How can a small protein hold a surface that is both oily and highly charged? This site on an HNH endonuclease from Clostridium combines aromatic side chains with lysines, arginine and acidic groups, so a binder must cover nonpolar surface without stranding charges away from water.

Target sequence: MLKCQICGKPADKHHIVYRSQGGVDFPLNFKYLCSEHHRGKSGPHKNRKLDLLYKVEMQQKLEKLLYKEFYTLDELVNLLQINKGMLKKLLKEYKLYKEGYRSFDVIYRLMGKKKYTEYMLQEYYDFIGNF

Starting minibinder, 70 residues: QSRLERMIERAERFFERNLEDWDGPEGGAAEQLELFREQMRRFLNSEDTEELIRYLREFAKKNLGIDLSQ

Structure prediction before any mutation:
Amino acid sequence: MLKCQICGKPADKHHIVYRSQGGVDFPLNFKYLCSEHHRGKSGPHKNRKLDLLYKVEMQQKLEKLLYKEFYTLDELVNLLQINKGMLKKLLKEYKLYKEGYRSFDVIYRLMGKKKYTEYMLQEYYDFIGNF
Amino acid sequence: QSRLERMIERAERFFERNLEDWDGPEGGAAEQLELFREQMRRFLNSEDTEELIRYLREFAKKNLGIDLSQ
């Protein structure tokens, strides 16, 4: 039984980058949350701060995992646990260099064609702190 | 540039960025942003900073699920 990472109650899978945002099925895009922490007022679907925090966390985990500038398709399959055919489809619009795919392009695509940085969190706190 | 003008400029950037592709608790973020912009024009004319702050807190709670008073 999956348990909520916040409170330990029975949970289901939340996609950190939503499918409607271009999100992909792979372990780093999953968080396990009960109904309240998933879809309730305490969850990313109804609290923008929490949604943003989870996305920045995912971006950082991907950057740590894919620390080299280039990765081959086979390396990406193993590191990300994404099926090879799916990765080819996801990355077909990005350049394949002789060294492999550029890690920036891979991360950008997996984040739904956006980059989430700690600057975005700082901007959030700066706005709140200036009221 | 007045304090109220700066607050409005900051609020416009903040809410536009945060509601760009995030539909919020009740949906209709694009429609809510249009209403927000209309209200900012009204506050520029009235120059009621305290009412602006109350409006921004309510707007943030409704559309982003956050409390600005914290």
């Amino acid at each position: 039984m999956l348990k909520c990472q916040i409170c330990g109650k029975p949970a289901d899978k939340h996609h950190i980058v939503y499918r409607s945002q271009g999100g992909v099925d792979f372990p780093l895009n999953f968080k396990y949350l009960c109904s309240e922490h998933h879809r309730g007022k305490s969850g990313p679907h109804k609290n923008r701060k929490l949604d943003l925090l989870y996305k920045v966390e995912m971006q950082q985990k991907l950057e740590k995992l894919l620390y080299k500038e280039f990765y081959t398709l086979d390396e990406l399959v193993n590191l990300l646990q994404i099926n090879k055919g799916m990765l080819k489809k996801l990355l077909k619009e990005y350049k394949l260099y002789k060294e492999g795919y550029r890690s920036f392009d891979v991360i950008y695509r997996l984040m739904g064609k956006k980059k989430y940085t700690e600057y975005m969190l700082q901007e959030y706190y700066d706005f709140i702190g200036n009221f | 540039q007045s304090r109220l003008e700066r607050m409005i400029e900051r609020a416009e950037r903040f809410f536009e960025r945060n509601l760009e592709d995030w539909d919020g608790p009740e949906g209709g973020a694009a429609e809510q942003l249009e209403l927000f912009r209309e209200q900012m024009r009204r506050f520029l004319n009235s120059e009621d900073t305290e009412e602006l702050i109350r409006y921004l807190r309510e707007f943030a709670k409704k559309n982003l699920g956050i409390d600005l008073s914290q």

All structures and binding changes here are computed predictions, and none is a measurement.

At the start, the binder's first and third helices and its tail meet target Y124, F127, I128 and F131, while the loop after helix 1 lies along target P44 to R48. Target residues are always labelled as such; the rest belong to the binder. Each mutant is compared with the parent, the best design so far, which stays in place unless a mutant improves on it.

## Mutant 1

L64, in helix 3, rests against target R48 and shares a backbone hydrogen bond with it. Terminal Q70 grazes target I128. Would L64D+Q70V strengthen the binder's grip?

Prediction: No, it weakens the grip. No reliable bound structure emerges. Putting a charge in place of leucine may cost nonpolar contact, though either replacement could be responsible.

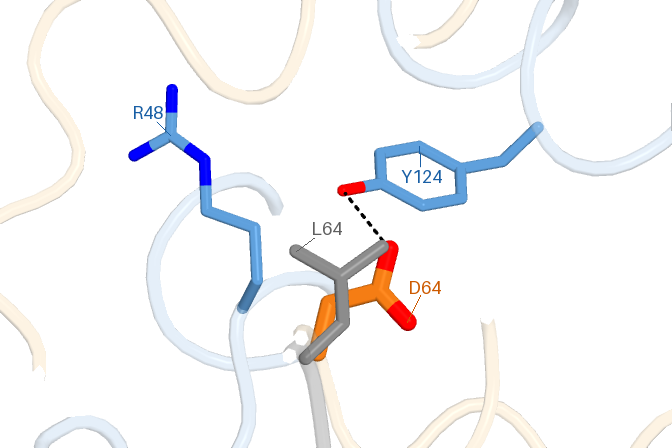
L64D near target R48 and Y124, with the old side chain gray, the new one orange and target residues blue. The close-ups each come from a single predicted structure, whose polar contacts are dashed; the text follows the consensus of the predictions, so the two can differ.

## Mutant 2

F14, in helix 1, lies against target Y124 and F127, and I66, in the tail, also meets that tyrosine. Does F14L+I66Y make this a weaker binder?

Prediction: Yes, weaker. The binder's placement is uncertain. It may miss the ring at 14 or struggle to accommodate one at 66.

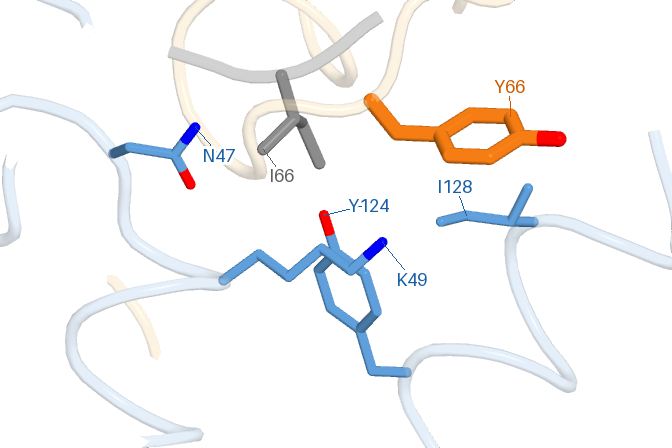
I66Y laid onto the parent's pose, near target N47, K49, Y124 and I128.

## Mutant 3

R10, in helix 1, touches target F127, while L56, in helix 3, touches target F131. Does R10I+L56W weaken binding?

Prediction: Yes, it does. No dependable contacts are available to explain this, but making both side chains good at nonpolar contact is apparently not enough.

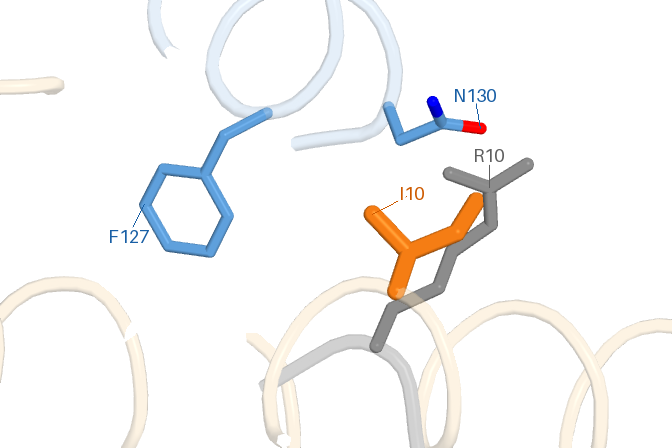
R10I beside target F127 and N130.

## Mutant 4

A11, in helix 1, sits against target F127, and L64 holds target R48. Is there any binding benefit from A11Y+L64I?

Prediction: No benefit, no harm. Y11 reaches both target F127 and F131, and I53 and R57 also gain contact with the latter. I64 keeps the backbone hydrogen bond to target R48 but loses the packing, so gains and losses may cancel.

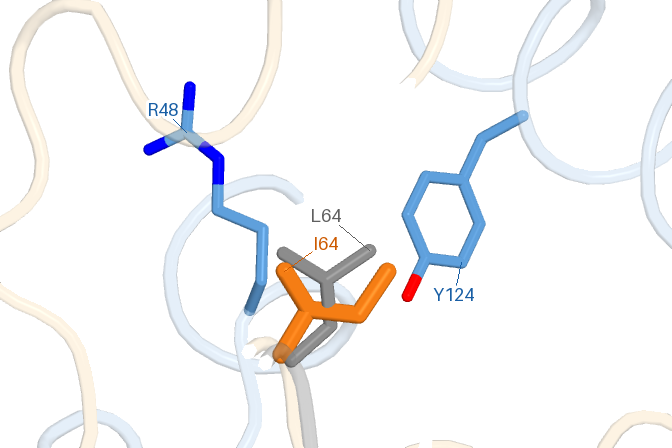
L64I beside target R48 and Y124.

## Mutant 5

Loop residue W22 hydrogen-bonds to the backbone of target P44 and lies along target K46, N47 and R48. S69, in the tail, has no steady partner. What is your best estimate: does W22F+S69A strengthen, weaken or preserve binding?

Prediction: Strengthens, by this estimate, and both replacements enter the parent. F22 gives up the hydrogen bond but adds target H45 and D51 to its contacts, suggesting that the smaller ring seats better. A69 gains a backbone hydrogen bond with target I128, which may also help.

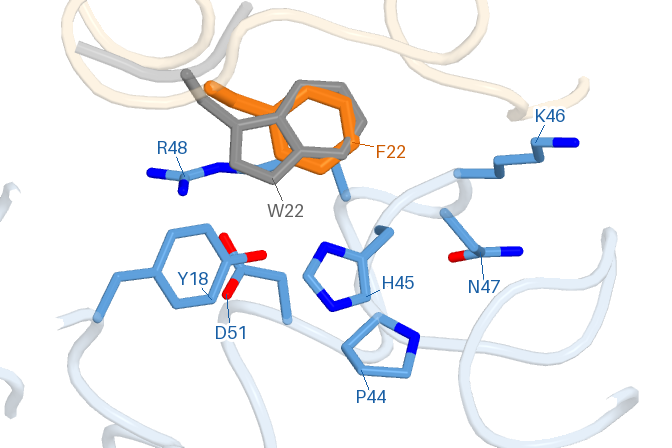
W22F among target P44, H45, K46, N47, R48 and D51.

## Mutant 6

F22 now nestles against target H45 to R48 and D51, while I66 touches target Y124. Would F22Q+I66V tighten the grip?

Prediction: No, it loosens it. Q22 makes only a backbone hydrogen bond to target Q21, and P25 leaves target K46. V66 adds contact with target I128, so the lost ring is the likelier cause.

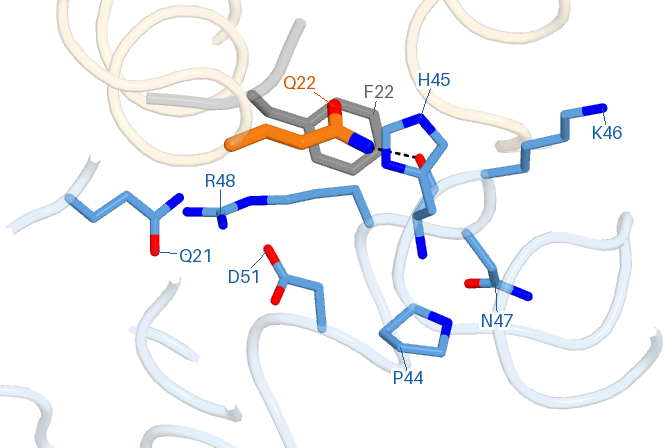
F22Q with target Q21, P44 to R48 and D51.

## Mutant 7

F14 covers target Y124 and F127, and L56 meets target F131. Does F14D+L56K make the binder weaker?

Prediction: Yes, far weaker. No trustworthy pose is found. Both replacements bring charges to aromatic surface, which probably offers little compensation for the water they must shed.

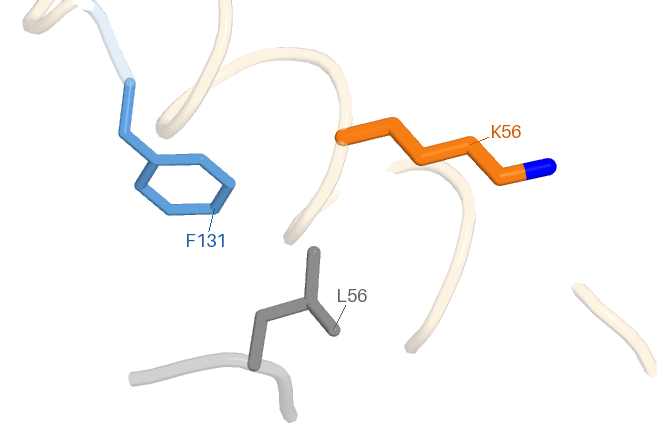
L56K laid onto the parent's pose, beside target F131.

## Mutant 8

D21, at the end of helix 1, forms salt bridges with target R48 and K114 and hydrogen bonds with target Y116 and Q21. L64 also holds target R48. Does D21Y+L64E weaken binding?

Prediction: Yes, greatly. The bound arrangement is unresolved. Tyrosine cannot keep the salt bridges, and glutamate is probably a poor substitute for leucine's nonpolar surface.

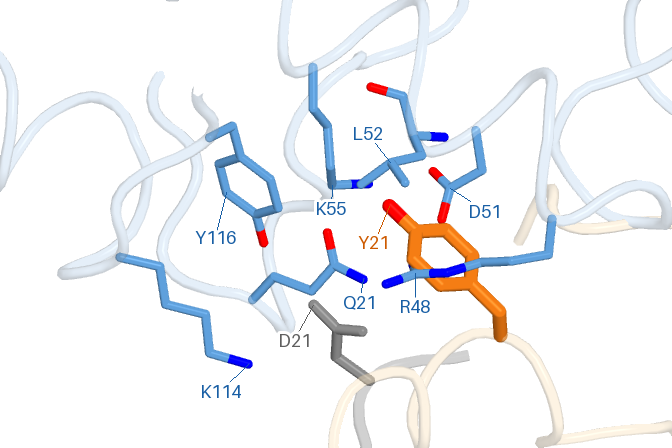
D21Y laid onto the parent's pose, near target Q21, R48, K114 and Y116.

## Mutant 9

R10 leans on target F127, and the backbone of A69 bonds to that of target I128. Is anything gained from R10H+A69V?

Prediction: No gain, no harm. H10 keeps target F127 and adds a hydrogen bond to target N130. This may be offset as V69 loses the backbone bond and M7 leaves target F131.

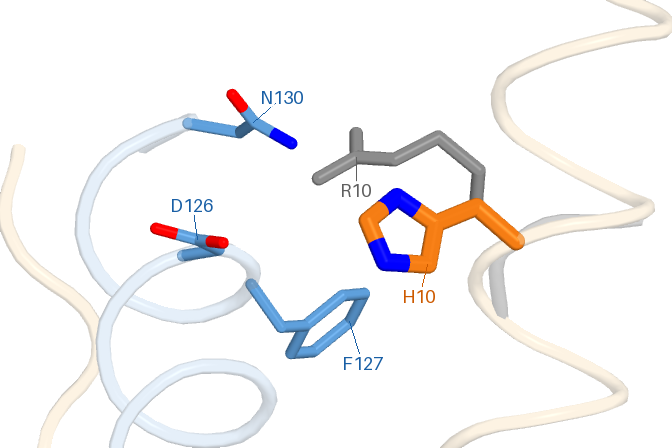
R10H near target D126, F127 and N130.

## Mutant 10

I53, in helix 3, contacts target F131, and I66 contacts target Y124. Would you expect I53R+I66E to strengthen, weaken or preserve binding?

Prediction: Strengthen, by this estimate, and both are carried forward. E66 hydrogen-bonds to target Y124 while lying against it and target I128; R53 only brushes target N130 and F131. Glutamate may suit a tyrosine by offering carbon to its ring and an acceptor to its hydroxyl, although its effect is not isolated.

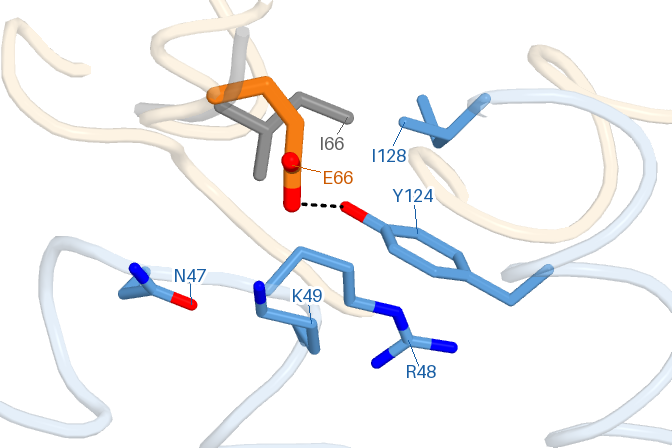
I66E near target K49, Y124 and I128.

## Mutant 11

N18, in helix 1, hydrogen-bonds to target R48 and touches target Y124. L56 meets target F131. Would N18F+L56F strengthen the hold?

Prediction: No, it weakens it. F18 reaches target L52 and M120, and F56 adds target F127 and I128. However, position 18 now bonds to target R48 through backbone, and A11 and F15 lose target F127. The added rings may disturb the existing fit.

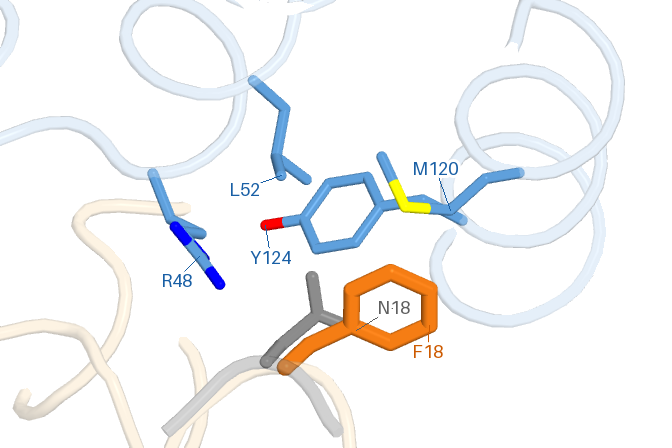
N18F among target R48, L52, M120 and Y124.

## Mutant 12

F22 spans target H45 to R48 and D51. Does F22V alone make a weaker binder?

Prediction: Yes, weaker. V22 retains only target R48, and P25 loses target K46. This single replacement suggests that being nonpolar is insufficient here, and that the ring's reach and flat face matter.

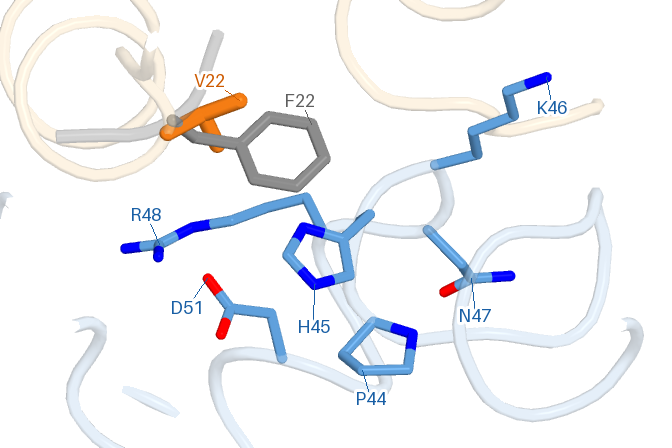
F22V beside target P44 to R48 and D51.

## Mutant 13

L64 lies against target R48 and Y124, with a backbone hydrogen bond to the arginine. Does L64Q weaken binding?

Prediction: Yes, severely. The binder has no well-defined placement. Glutamine is similar in size but polar, so this position probably needs nonpolar character. That fits the losses in mutants carrying aspartate or glutamate here, and the neutral result with isoleucine.

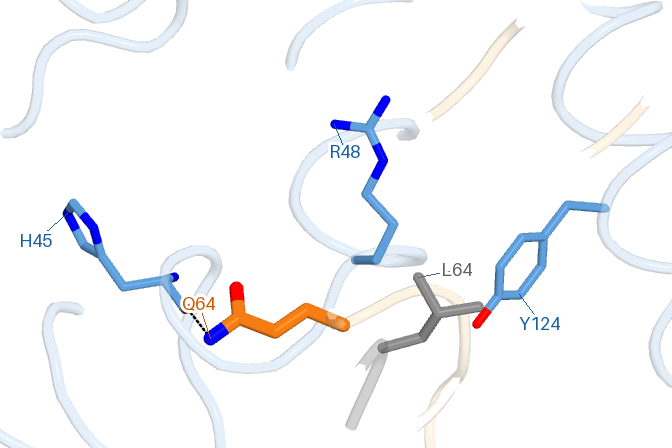
L64Q near target H45, R48 and Y124.

## Mutant 14

A11 contacts target F127, while R53 skims target N130 and F131. Does A11I+R53M bring any binding benefit?

Prediction: None. It is a major liability, with no reliable structure to explain it. Size alone seems unlikely, since tyrosine at 11 is tolerated in mutant 4. Isoleucine's branching near the backbone, or the lost charge at 53, might matter.

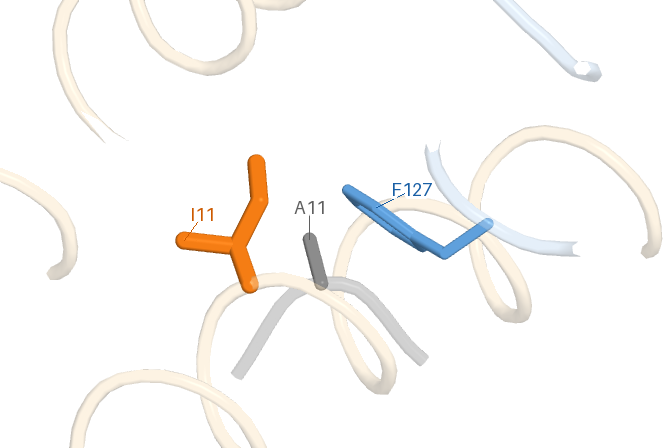
A11I laid onto the parent's pose, beside target F127.

## Mutant 15

N18 bonds to target R48 and touches target Y124, and L56 rests on target F131. By your estimate, does N18L+L56V strengthen, weaken or preserve binding?

Prediction: Weakens it greatly, by this estimate. L18 keeps only target Y124, V56 stays on target F131, and the binder shifts. D21 also loses its salt bridge to target R48, suggesting that the polar network around this arginine helps position the binder.

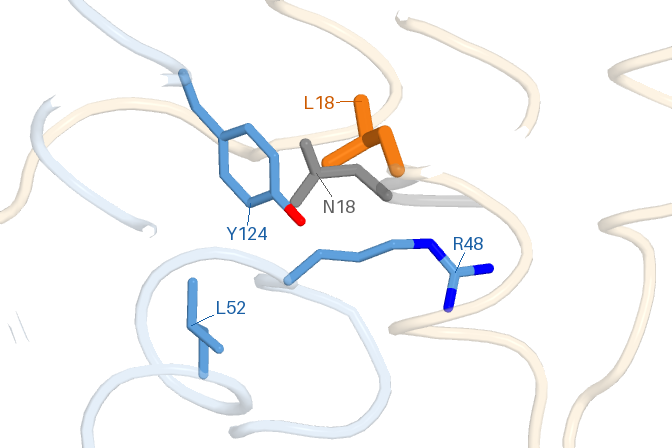
N18L near target R48, L52 and Y124.

## Mutant 16

N18 hydrogen-bonds to target R48, and E66 to target Y124 while touching target I128. Would N18L+E66I improve the grip?

Prediction: No, it weakens it. L18 touches target R48 and Y124, with a backbone hydrogen bond to the former. I66 retains only packing against target Y124. Losing polar side-chain interactions plausibly outweighs the added nonpolar surface.

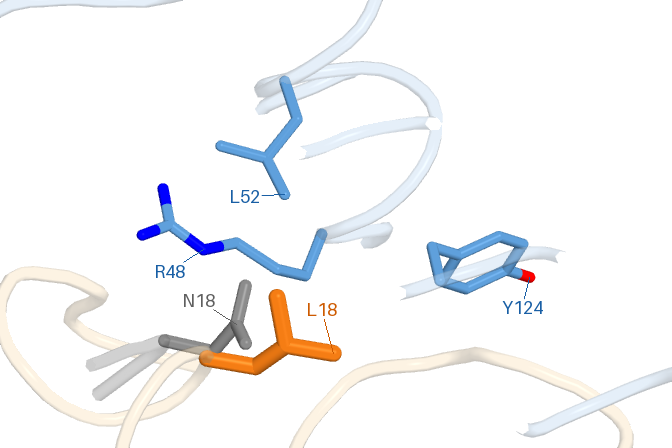
N18L with target R48, L52 and Y124.

## Mutant 17

A11 sits on target F127, and E58, in helix 3, has no lasting target contact. Does A11S+E58R make this a weaker binder?

Prediction: No, a stronger one, which becomes the parent. S11 only grazes target F127 and R58 has no steady partner, so their own contacts do not explain the gain. Elsewhere, R53 bonds to the backbone of target F131 and G65 gains a backbone hydrogen bond to target N47, hinting at an indirect effect.

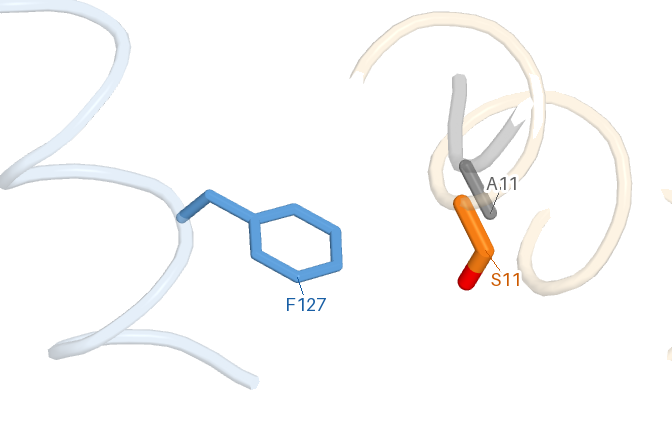
A11S beside target F127.

## Mutant 18

M7, in helix 1, rests against target F131. Does M7L weaken binding?

Prediction: No, it strengthens it, and L7 joins the parent. Leucine keeps target F131, while S11 settles against target F127 and R10 bonds to that residue's backbone. Backbone hydrogen bonds at D21, G65 and A69 are lost. The less flexible leucine may seat this end of the helix better.

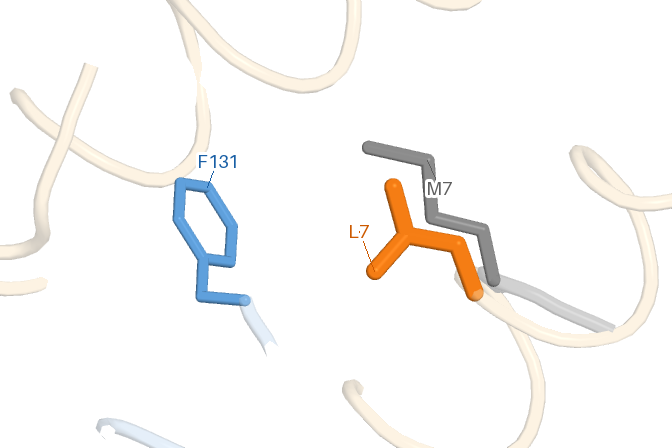
M7L beside target F131.

## Mutant 19

N18 contacts target R48 and Y124, and F22 lines target H45 to R48 and D51. Is there a binding benefit from N18E+F22E?

Prediction: None. It is a serious liability. E18 forms a salt bridge with target R48, but E22 finds no steady partner, P25 leaves target K46 and D21 loses its hydrogen bond to target Y116. The new charge pair apparently cannot repay these losses.

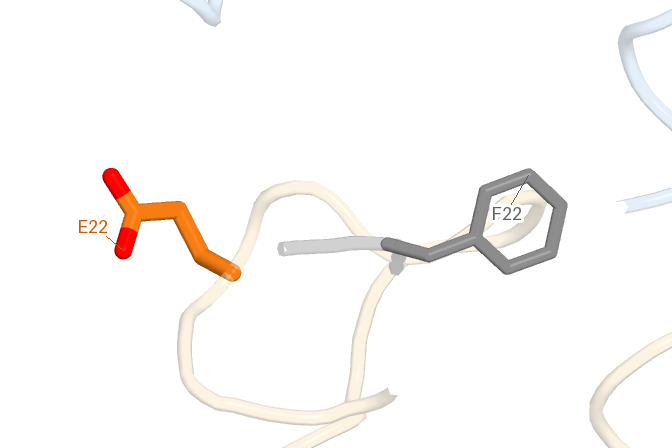
F22E with the parent laid onto the new pose, and no target residue close enough to draw.

## What this target wants

The best design carries M7L+A11S+W22F+I53R+E58R+I66E+S69A. It is predicted to bind far better than the start, and its interface is modelled with confidence.

Final sequence: QSRLERLIERSERFFERNLEDFDGPEGGAAEQLELFREQMRRFLNSEDTEELRRYLRRFAKKNLGEDLAQ

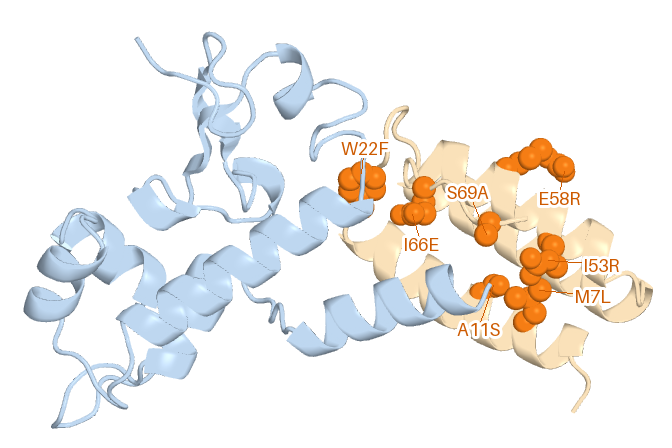
The final complex, with the target pale blue, the binder pale orange and side chains that differ from the start as orange spheres.

The predictions favor nonpolar cover for target Y124, F127, I128 and F131, supplied by F14 and F15 and by leucines at 7, 56 and 68. Polar groups edge this patch: R10 and R53 bond to target backbone, and E66 bonds to target Y124 and forms a salt bridge with target K49.

Around target R48, they favor phenylalanine at 22, leucine at 64, a hydrogen-bonding asparagine at 18, and an aspartate at 21 that also reaches target K114 and Y116. The evidence is clearest for L7, F22 and L64, each tested by a single replacement; the other preferences rest on paired replacements or contacts alone.

The predictions argue against removing the ring at 22 or making 64 polar. Every mutant that alters F14, N18 or L56 also fares worse, even when it adds contacts. They favor a close nonpolar fit, with polar side chains placed where they can meet a specific partner.